User: The target is a phage tail assembly protein from Pseudomonas: MNQATVKKVPAWLSLSALAAVVTLTRPSNANGVLVETFTLRAPVVREVRAADKASNGDEEQRELMLFAGLAEVGVKDLEGLKLTDYRRVQAAYSHLVPETDYTNEMPSWLSVTTDQAVVTLSCPSEINGVSVDTLALRSPTVGDVRAANRDAAGDAEQRELVLFASLAGAPIADLEGLKLVDFNRLQAGYFRMDQDDGI

The starting binder is a nanobody, numbered sequentially like the target: QLQLVESGGGLVQPGGSLRLSCEASGFTDSIVAMGWYRQAPGKQRELVAFIALFGNKGYADSVKGRFTISRDNAKNTVYLQMNSLRPEDTAIYYCAATDQRLDRLKTYWGKGTPVTVSS

Here is the predicted structure of the unmutated complex.
């Protein structure tokens, strides 16, 4: 749980699993209104993928577009923030999507066996019309990888979505609707389940 | 075959900066992660930073806040911006790429680029 994060969460940040409320050092314009806070939603996979495609490889533009969508403001509103306040927004995002540590002990939200990787989700998600708080990836077969290769037509992110959807027994759209932190948990489970000496 | 070419290593004073680059070439369509490892003399190779699909990044505790990994998706190139370098960062830095093979995930390694941090 977030014991260390709660003790180290700055006074200007209010954090939940679904959103981060950032208190600004000074009021700033957002959608034509002067505001004292920005609220960022936790991103879902489809939002990150959409920002990546729309920014065409420009990492600064990608971040601005993503944050603008999560805060429901314009990119110009973010460009109008003082650098100190923009850094607060960046820090808030990092709390919403914590880094995944592949190099340490098995995380508390991950259980790997010979047959599957089971992740505990950060918040309940709808999978196949049912609210679930865990999600499992079965161990892949050669056939699973071949099918994902055929269906993805050279798009590595699409291949991973197709593969994970098959391994989870869920539609791709449900995986695209996962919080990004939870998709990152699936990635970690997959890498630990099917690891060669790399990540 | 997938090939990795590192560049940007060298000698730098403590507190200095370097930017490492690694370009992947060959059949790159099935790369699912890229990253940097380092190996100091007499030590085991350790993960420094990685970037996976959907922008999932991670760093070793010893480099957090000082190093930044990024990827140019159009070029299959990964970068490691290393700031506030310390003598303990001295190592050979290896680019790594994880490829989704039909039967397993396979990690390919570059030849390494040496980084020396000394006054």
């Amino acid at each position: 749980m977030n014991q260390a994060t709660v003790k180290k969460v700055p006074a200007w940040l209010s954090l939940s699993a679904l959103a981060a409320v950032v208190t600004l050092t000074r009021p700033s314009n957002a959608n034509g209104v002067l505001v004292e806070t920005f609220t960022l939603r936790a991103p879902v996979v489809r939002e990150v993928r959409a920002a990546d495609k729309a920014s065409n490889g420009d990492e600064e533009q990608r971040e601005l577009m993503l944050f603008a969508g999560l805060a429901e403001v314009g990119v110009k509103d973010l460009e109008g923030l003082k650098l100190t306040d923009y850094r607060r927004v960046q820090a808030a995002y990092s709390h919403l999507v914590p880094e995944t540590d592949y190099t340490n002990e098995m995380p508390s939200w991950l259980s790997v066996t010979t047959d599957q990787a089971v992740v505990t989700l950060s918040c309940p998600s709808e999978i196949n019309g049912v609210s679930v708080d865990t999600l499992a990836l079965r161990s892949p077969t050669v056939g699973d990888v071949r099918a994902a290769n055929r269906d993805a037509a050279g798009d590595a992110e699409q291949r991973e979505l197709v593969l994970f959807a098959s391994l989870a027994g869920a539609p791709i759209a449900d995986l695209e609707g996962l919080k990004l932190v939870d998709f990152n948990r699936l990635q970690a489970g997959y890498f630990r389940m099917d690891q060669d000496d790399g990540i | 075959q997938l090939q990795l070419v590192e560049s940007g290593g060298g000698l730098v004073q403590p507190g200095g900066s370097l930017r490492l680059s690694c370009e992947a070439s060959g059949f790159t369509d099935s790369i699912v992660a890229m990253g940097w490892y380092r190996q100091a003399p007499g030590k085991q190779r350790e993960l420094v930073a990685f970037i996976a699909l959907f922008g999932n990044k991670g760093y070793a505790d010893s480099v957090k806040g000082r190093f930044t990994i990024s990827r140019d998706n159009a070029k299959n190139t990964v970068y490691l911006q290393m700031n506030s370098l310390r003598p303990e960062d001295t190592a050979i830095y290896y680019c790594a790429a994880t490829d989704q093979r039909l039967d397993r995930l396979k990690t390919y390694w570059g030849k390494g680029t040496p980084v020396t941090v000394s006054s």

Advisor: All the structures and binding effects discussed here are computed predictions, not experimental measurements.

User: The binder's Gly58, in CDR2, only grazes target Thr100. If we introduce G58F, should we expect the binder to improve?

Advisor: No, expect no meaningful change. The new ring lies against target Thr100, Tyr102 and Phe191, so there seems to be room for it, but the added contact brings no clear benefit. The starting design remains our reference for comparison.

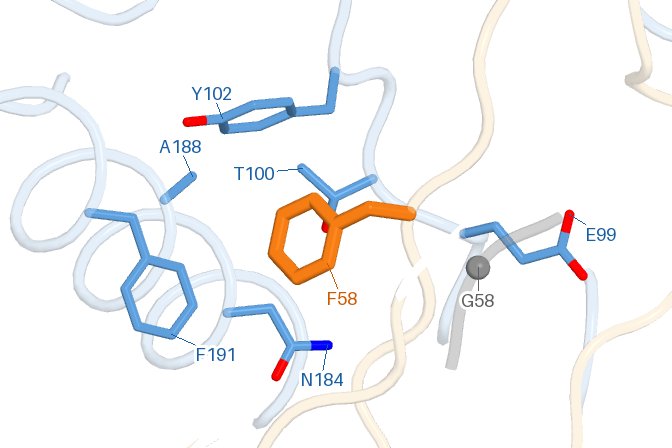
G58F, with the old residue in gray, the new one in orange and target residues, including Thr100, Tyr102 and Phe191, in blue. Here and below, any dashes link polar atoms that lie close in one sampled model; the text goes by what most predictions agree on, which may be fewer bonds.

User: Asp29, in CDR1, has a backbone hydrogen bond with target Arg159. Does D29S improve binding, or is it a liability?

Advisor: Neither; it's predicted to be neutral, and the reference stays. Serine loses that bond and just brushes target Gly154, Ala156 and Arg159, which suggests that neither the bond nor the negative charge contributes much.

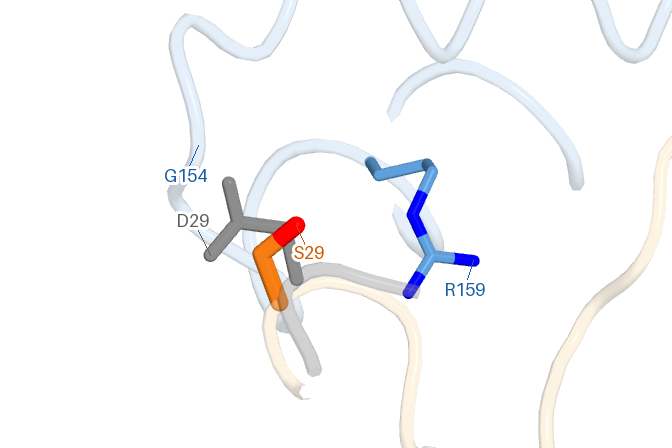
D29S beside target Gly154 and Arg159.

User: Val32, also in CDR1, rests against target Phe191. Would V32A strengthen how the binder grips the target?

Advisor: No, the predicted grip is far weaker, so valine stays. The variant cannot be placed reliably on the target, leaving no new contacts to interpret. Valine's two extra methyl groups probably supply important hydrophobic contact with the ring, or help support the loop.

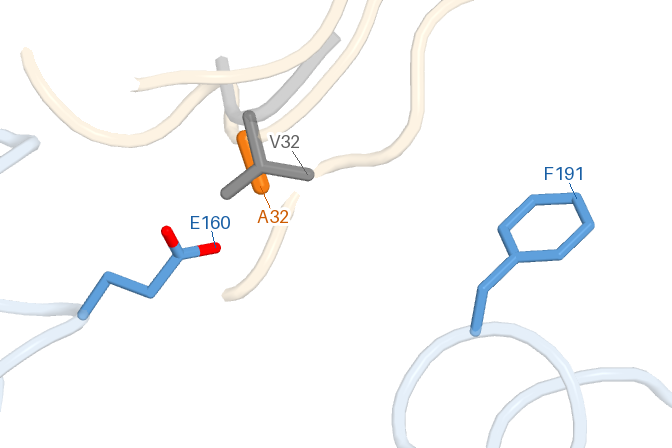
V32A with target Glu160 and Phe191.

User: Gly55, in CDR2, has no consistent contact with the target. Would G55Y hurt how this binder sticks?

Advisor: No, it's predicted to help, and this variant becomes the reference. Tyr55 hydrogen-bonds to target Asp52 and leans on both Asp52 and Arg62, while the binder's Phe54 gains contact with target Arg49. These contacts may contribute, but simply replacing a flexible glycine could also steady the loop.

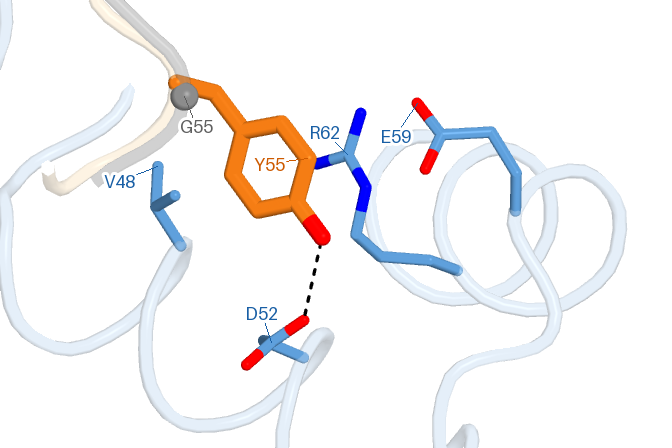
G55Y among target Val48, Asp52, Glu59 and Arg62.

User: Next door, Phe54 nestles among target Val45, Arg49, Glu157, Glu160, Leu161 and Phe183, with a backbone hydrogen bond to Glu157. Would F54R be a gain or a loss for binding?

Advisor: A large predicted loss, so the reference keeps Phe54. No dependable bound arrangement emerges for the variant. The pocket has charged residues around it, but its valine, leucine and phenylalanine probably suit an aromatic ring much better than a charged group that is costly to remove from water.

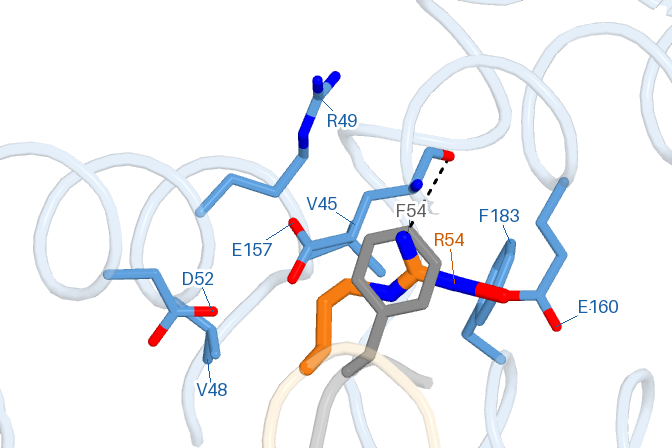
F54R with target residues including Val45, Arg49, Glu157, Glu160 and Phe183.

User: Arg104, in CDR3, makes only glancing contact with target Asp194 and Asp196. Could you help me understand the effect of R104G on how well the binder recognises the target?

Advisor: Predicted recognition improves, and R104G joins G55Y in the reference. Glycine merely skims target Asp194, so the contacts don't explain the gain. Perhaps it lets CDR3 bend more comfortably. An arginine near acidic residues is not automatically useful.

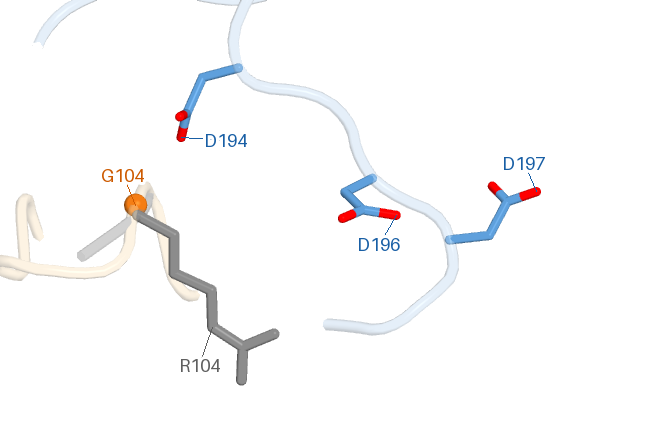
R104G near target Asp194, Asp196 and Asp197.

User: Arg101, in the same loop, scarcely reaches target Val145. If we introduce R101L, should we expect an improvement?

Advisor: No, expect much the same binding, so the reference is unchanged. Leucine hardly reaches Val145 either, and the binder's Leu102 loses contact with target Val142. The position seems too peripheral for a hydrophobic side chain to pay off.

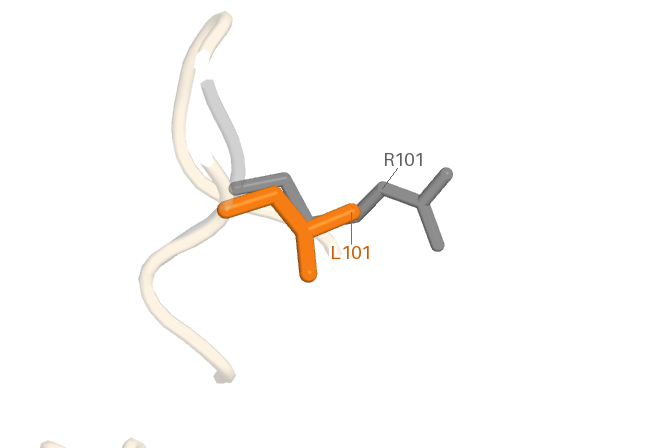
R101L, with no target residue close enough to be drawn.

User: Leu105, in CDR3, sits against target Tyr190, Phe191 and Asp194, and has a backbone hydrogen bond to Asp194. Does L105W improve binding, or is it a liability?

Advisor: It's predicted to be a serious liability, and leucine stays. Tryptophan keeps those contacts and even adds a hydrogen bond to Asp194, but the binder's Val32 loses touch with target Phe191. The bulky ring may crowd out that packing, which would fit the sensitivity seen with V32A.

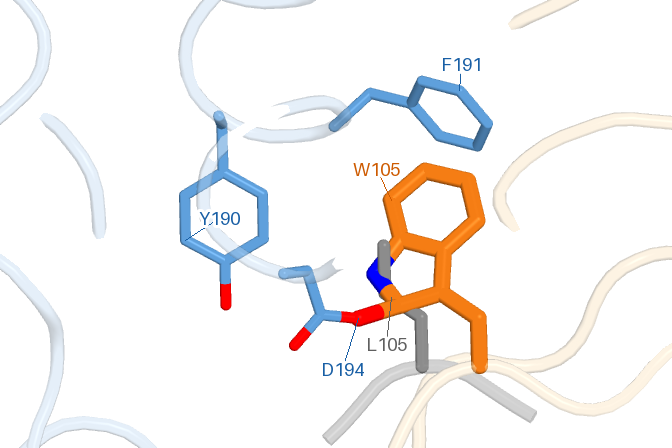
L105W against target Tyr190, Phe191 and Asp194.

User: In the reference, Phe50 of CDR2 touches target Tyr102. Would F50L strengthen the grip?

Advisor: No, modelled binding stays roughly where it was, and the replacement is not carried forward. Leucine still meets Tyr102, suggesting that this contact doesn't require a pair of aromatic rings.

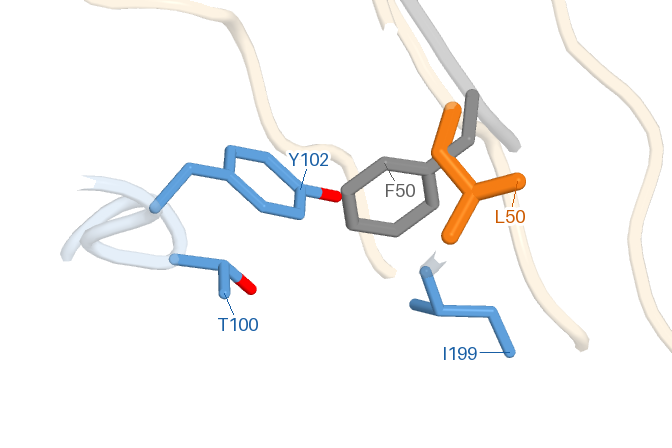
F50L with target Thr100, Tyr102 and Ile199.

User: Leu53, in CDR2, lies along target Ala156, Glu157 and Glu160, with a backbone hydrogen bond to target Gln187. Would L53V hurt how the binder sticks?

Advisor: Yes, it's predicted to hurt, so Leu53 stays. Valine keeps the same partners, but the binder's Phe54 loses its backbone hydrogen bond to Glu157 and its contact with Glu160. A shorter side chain, branched closer to the backbone, probably changes how that neighbour is seated.

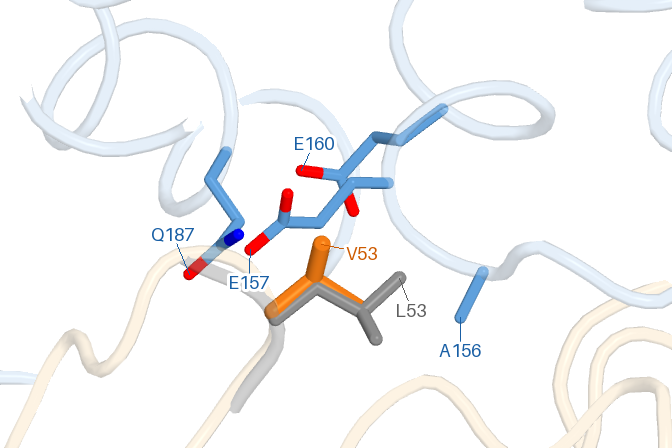
L53V beside target Ala156, Glu157, Glu160 and Gln187.

User: Tyr59, further along CDR2, rests on target Glu99. Would Y59H be a gain or a loss?

Advisor: A predicted gain, so the reference now carries Y59H as well. His59 makes both a backbone and a side-chain hydrogen bond with Glu99. Its smaller ring probably puts a hydrogen-bond donor at a better distance from this acidic loop residue.

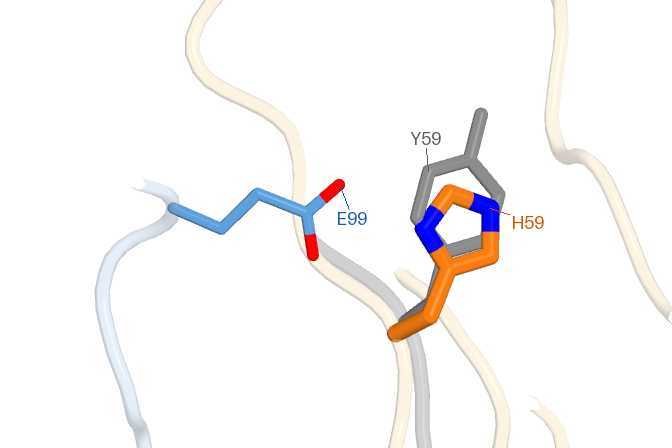
Y59H next to target Glu99.

User: Back to the binder's Phe50, which still touches target Tyr102. I wonder how F50N affects recognition.

Advisor: Computed recognition looks essentially the same, and the reference keeps Phe50. Asparagine retains the Tyr102 contact. Elsewhere, binder Asp29 meets target Gly154, binder Ala52 meets target Phe191, and the backbones of binder Lys57 and target Thr100 form a hydrogen bond. These additions bring no net advantage, but the position apparently tolerates a small polar residue.

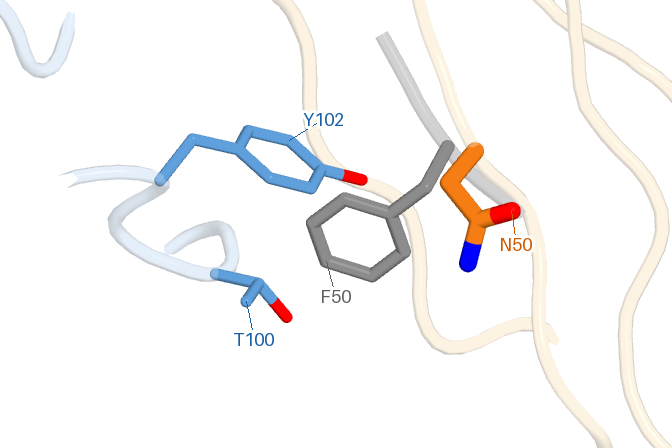
F50N with target Thr100 and Tyr102.

User: Ala33, in CDR1, contacts target Phe191. Should we expect the binder to improve with A33L?

Advisor: No, expect no real change, so alanine stays. Leucine meets the same ring and finds no further partner, so a methyl group may already provide what is useful here.

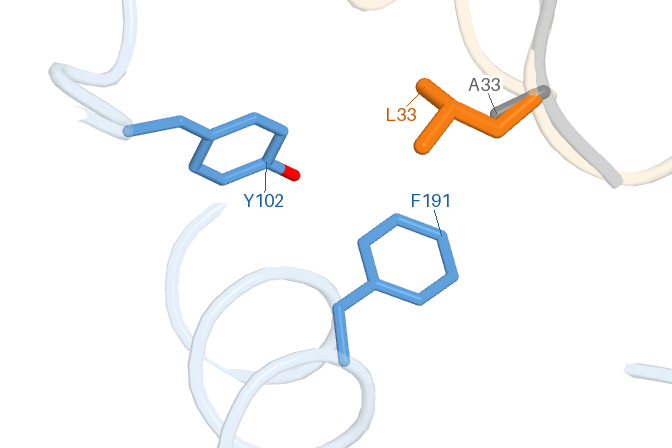
A33L near target Tyr102 and Phe191.

User: The binder's Arg101 still only brushes target Val145. Is R101M an improvement or a liability?

Advisor: Neither; the prediction is neutral, and the reference holds. Methionine's contact with Val145 is just as faint. Binder Ala52 and Asn73 gain contact with target Phe191 and Gly57 respectively, and binder Lys75 forms a salt bridge with target Asp52, all without evident benefit. As with leucine, the side chain at 101 probably lies too far out to matter.

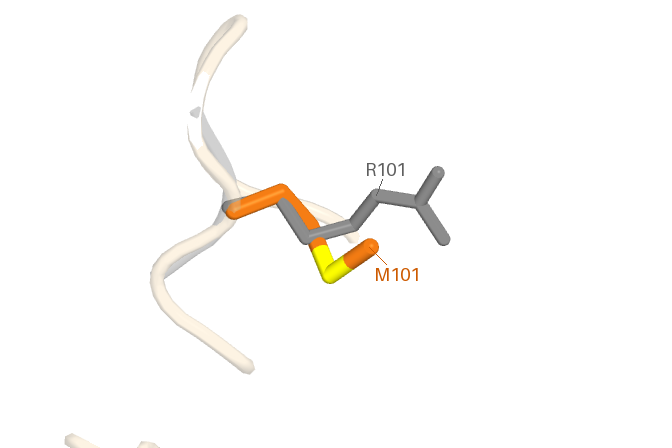
R101M, with no target residue near enough to appear.

User: The binder's Leu53 lies against target Ala156, Glu157 and Glu160 and has its backbone bond to Gln187. Would L53S strengthen the grip?

Advisor: No, it's predicted to weaken the grip, and leucine is kept. Serine hydrogen-bonds to target Glu160 and Gln187 but gives up leucine's packing, and binder Phe54 again loses contact with Glu160. Taken with valine, this suggests that leucine's length and shape help seat Phe54 in a way polar bonds don't replace.

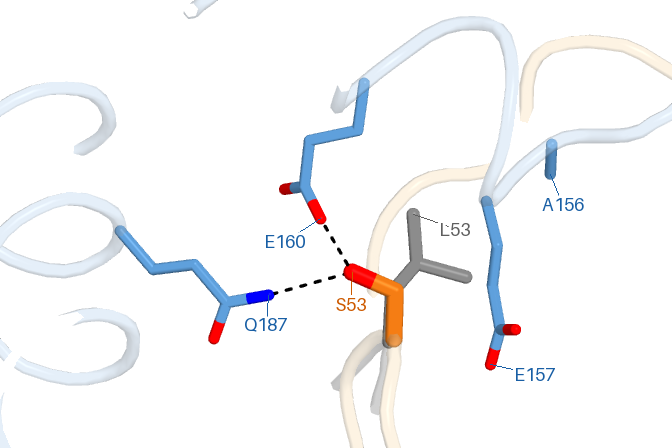
L53S among target Ala156, Glu157, Glu160 and Gln187.

User: The binder's Tyr55 hydrogen-bonds to target Asp52 and leans on Asp52 and Arg62. Would Y55N hurt binding?

Advisor: No, no real effect is expected, and Tyr55 remains in the reference. Asparagine makes only light contact with target Glu59, Arg62 and Glu157. Since it does about as well without tyrosine's interactions, the earlier gain may owe more to replacing glycine than to the ring itself.

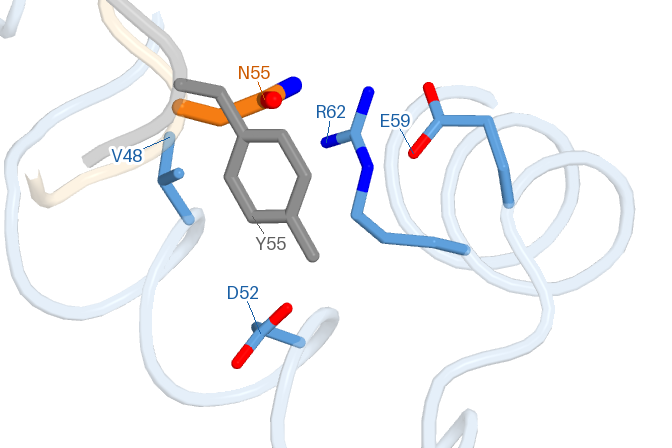
Y55N with target Val48, Asp52, Glu59 and Arg62.

User: If we introduce F50I, where the binder's phenylalanine meets target Tyr102, should we expect an improvement?

Advisor: No, expect no meaningful change, so the reference stands. Isoleucine keeps that contact, binder Ala52 picks up target Phe191, and binder Asn56 gains a hydrogen bond to Tyr102. With leucine and asparagine also neutral, position 50 seems undemanding about side-chain chemistry.

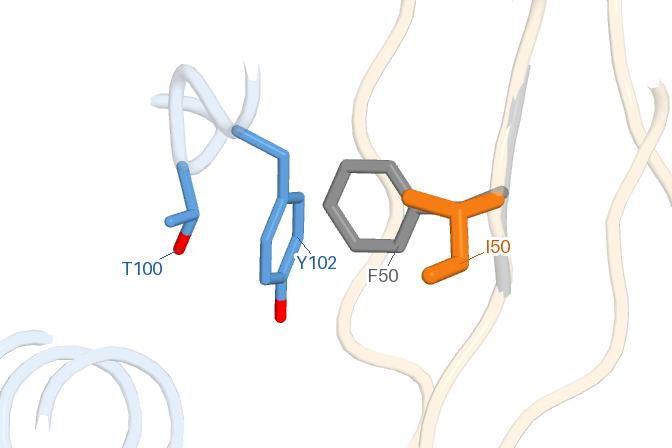
F50I beside target Thr100 and Tyr102.

User: Which variant is best overall?

Advisor: The one combining G55Y, Y59H and R104G. It is predicted to bind far better than the start, although confidence in its modelled interface is only moderate. Its sequence is: QLQLVESGGGLVQPGGSLRLSCEASGFTDSIVAMGWYRQAPGKQRELVAFIALFYNKGHADSVKGRFTISRDNAKNTVYLQMNSLRPEDTAIYYCAATDQRLDGLKTYWGKGTPVTVSS

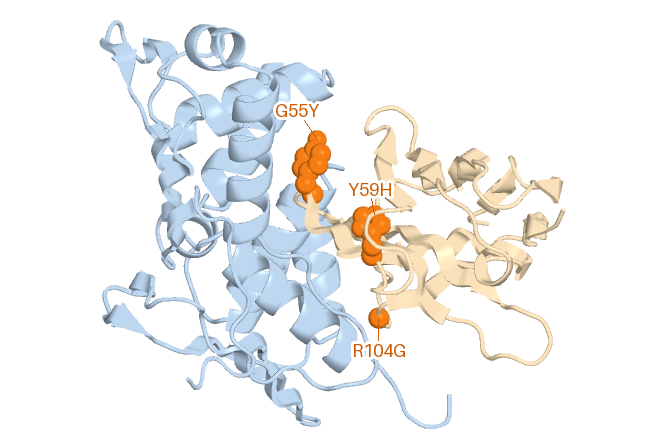
The whole final complex, with the target in pale blue, the binder in pale orange and the side chains that differ from the start as orange spheres.

User: What does this target want from a binder?

Advisor: The predictions favor well-fitted hydrophobic side chains on two largely helical patches. At one, CDR2 places aromatic Phe54 among target Val45, Leu161 and Phe183, with Leu53 alongside on target Ala156, Glu157 and Glu160. At the other, the binder's medium-sized aliphatic Val32 and Leu105 share target Phe191.

Around that core, they favor histidine at binder position 59 to hydrogen-bond with target Glu99, tyrosine or asparagine over glycine at 55, and glycine over arginine at 104. Binder Asn56 and Gln100 hydrogen-bond to target Gln187 and Tyr190 respectively, and binder Leu102 rests on target Val145 and Arg146, but no variant tests their importance. Binder positions 29, 33, 50, 58 and 101 accept the replacements tried without clear gain.

The changes to avoid, going by the predictions, are shortening Val32 or Leu53, putting a charged residue like arginine at 54, and enlarging Leu105 to tryptophan. At these core binder positions, fit appears to matter more than an extra hydrogen bond.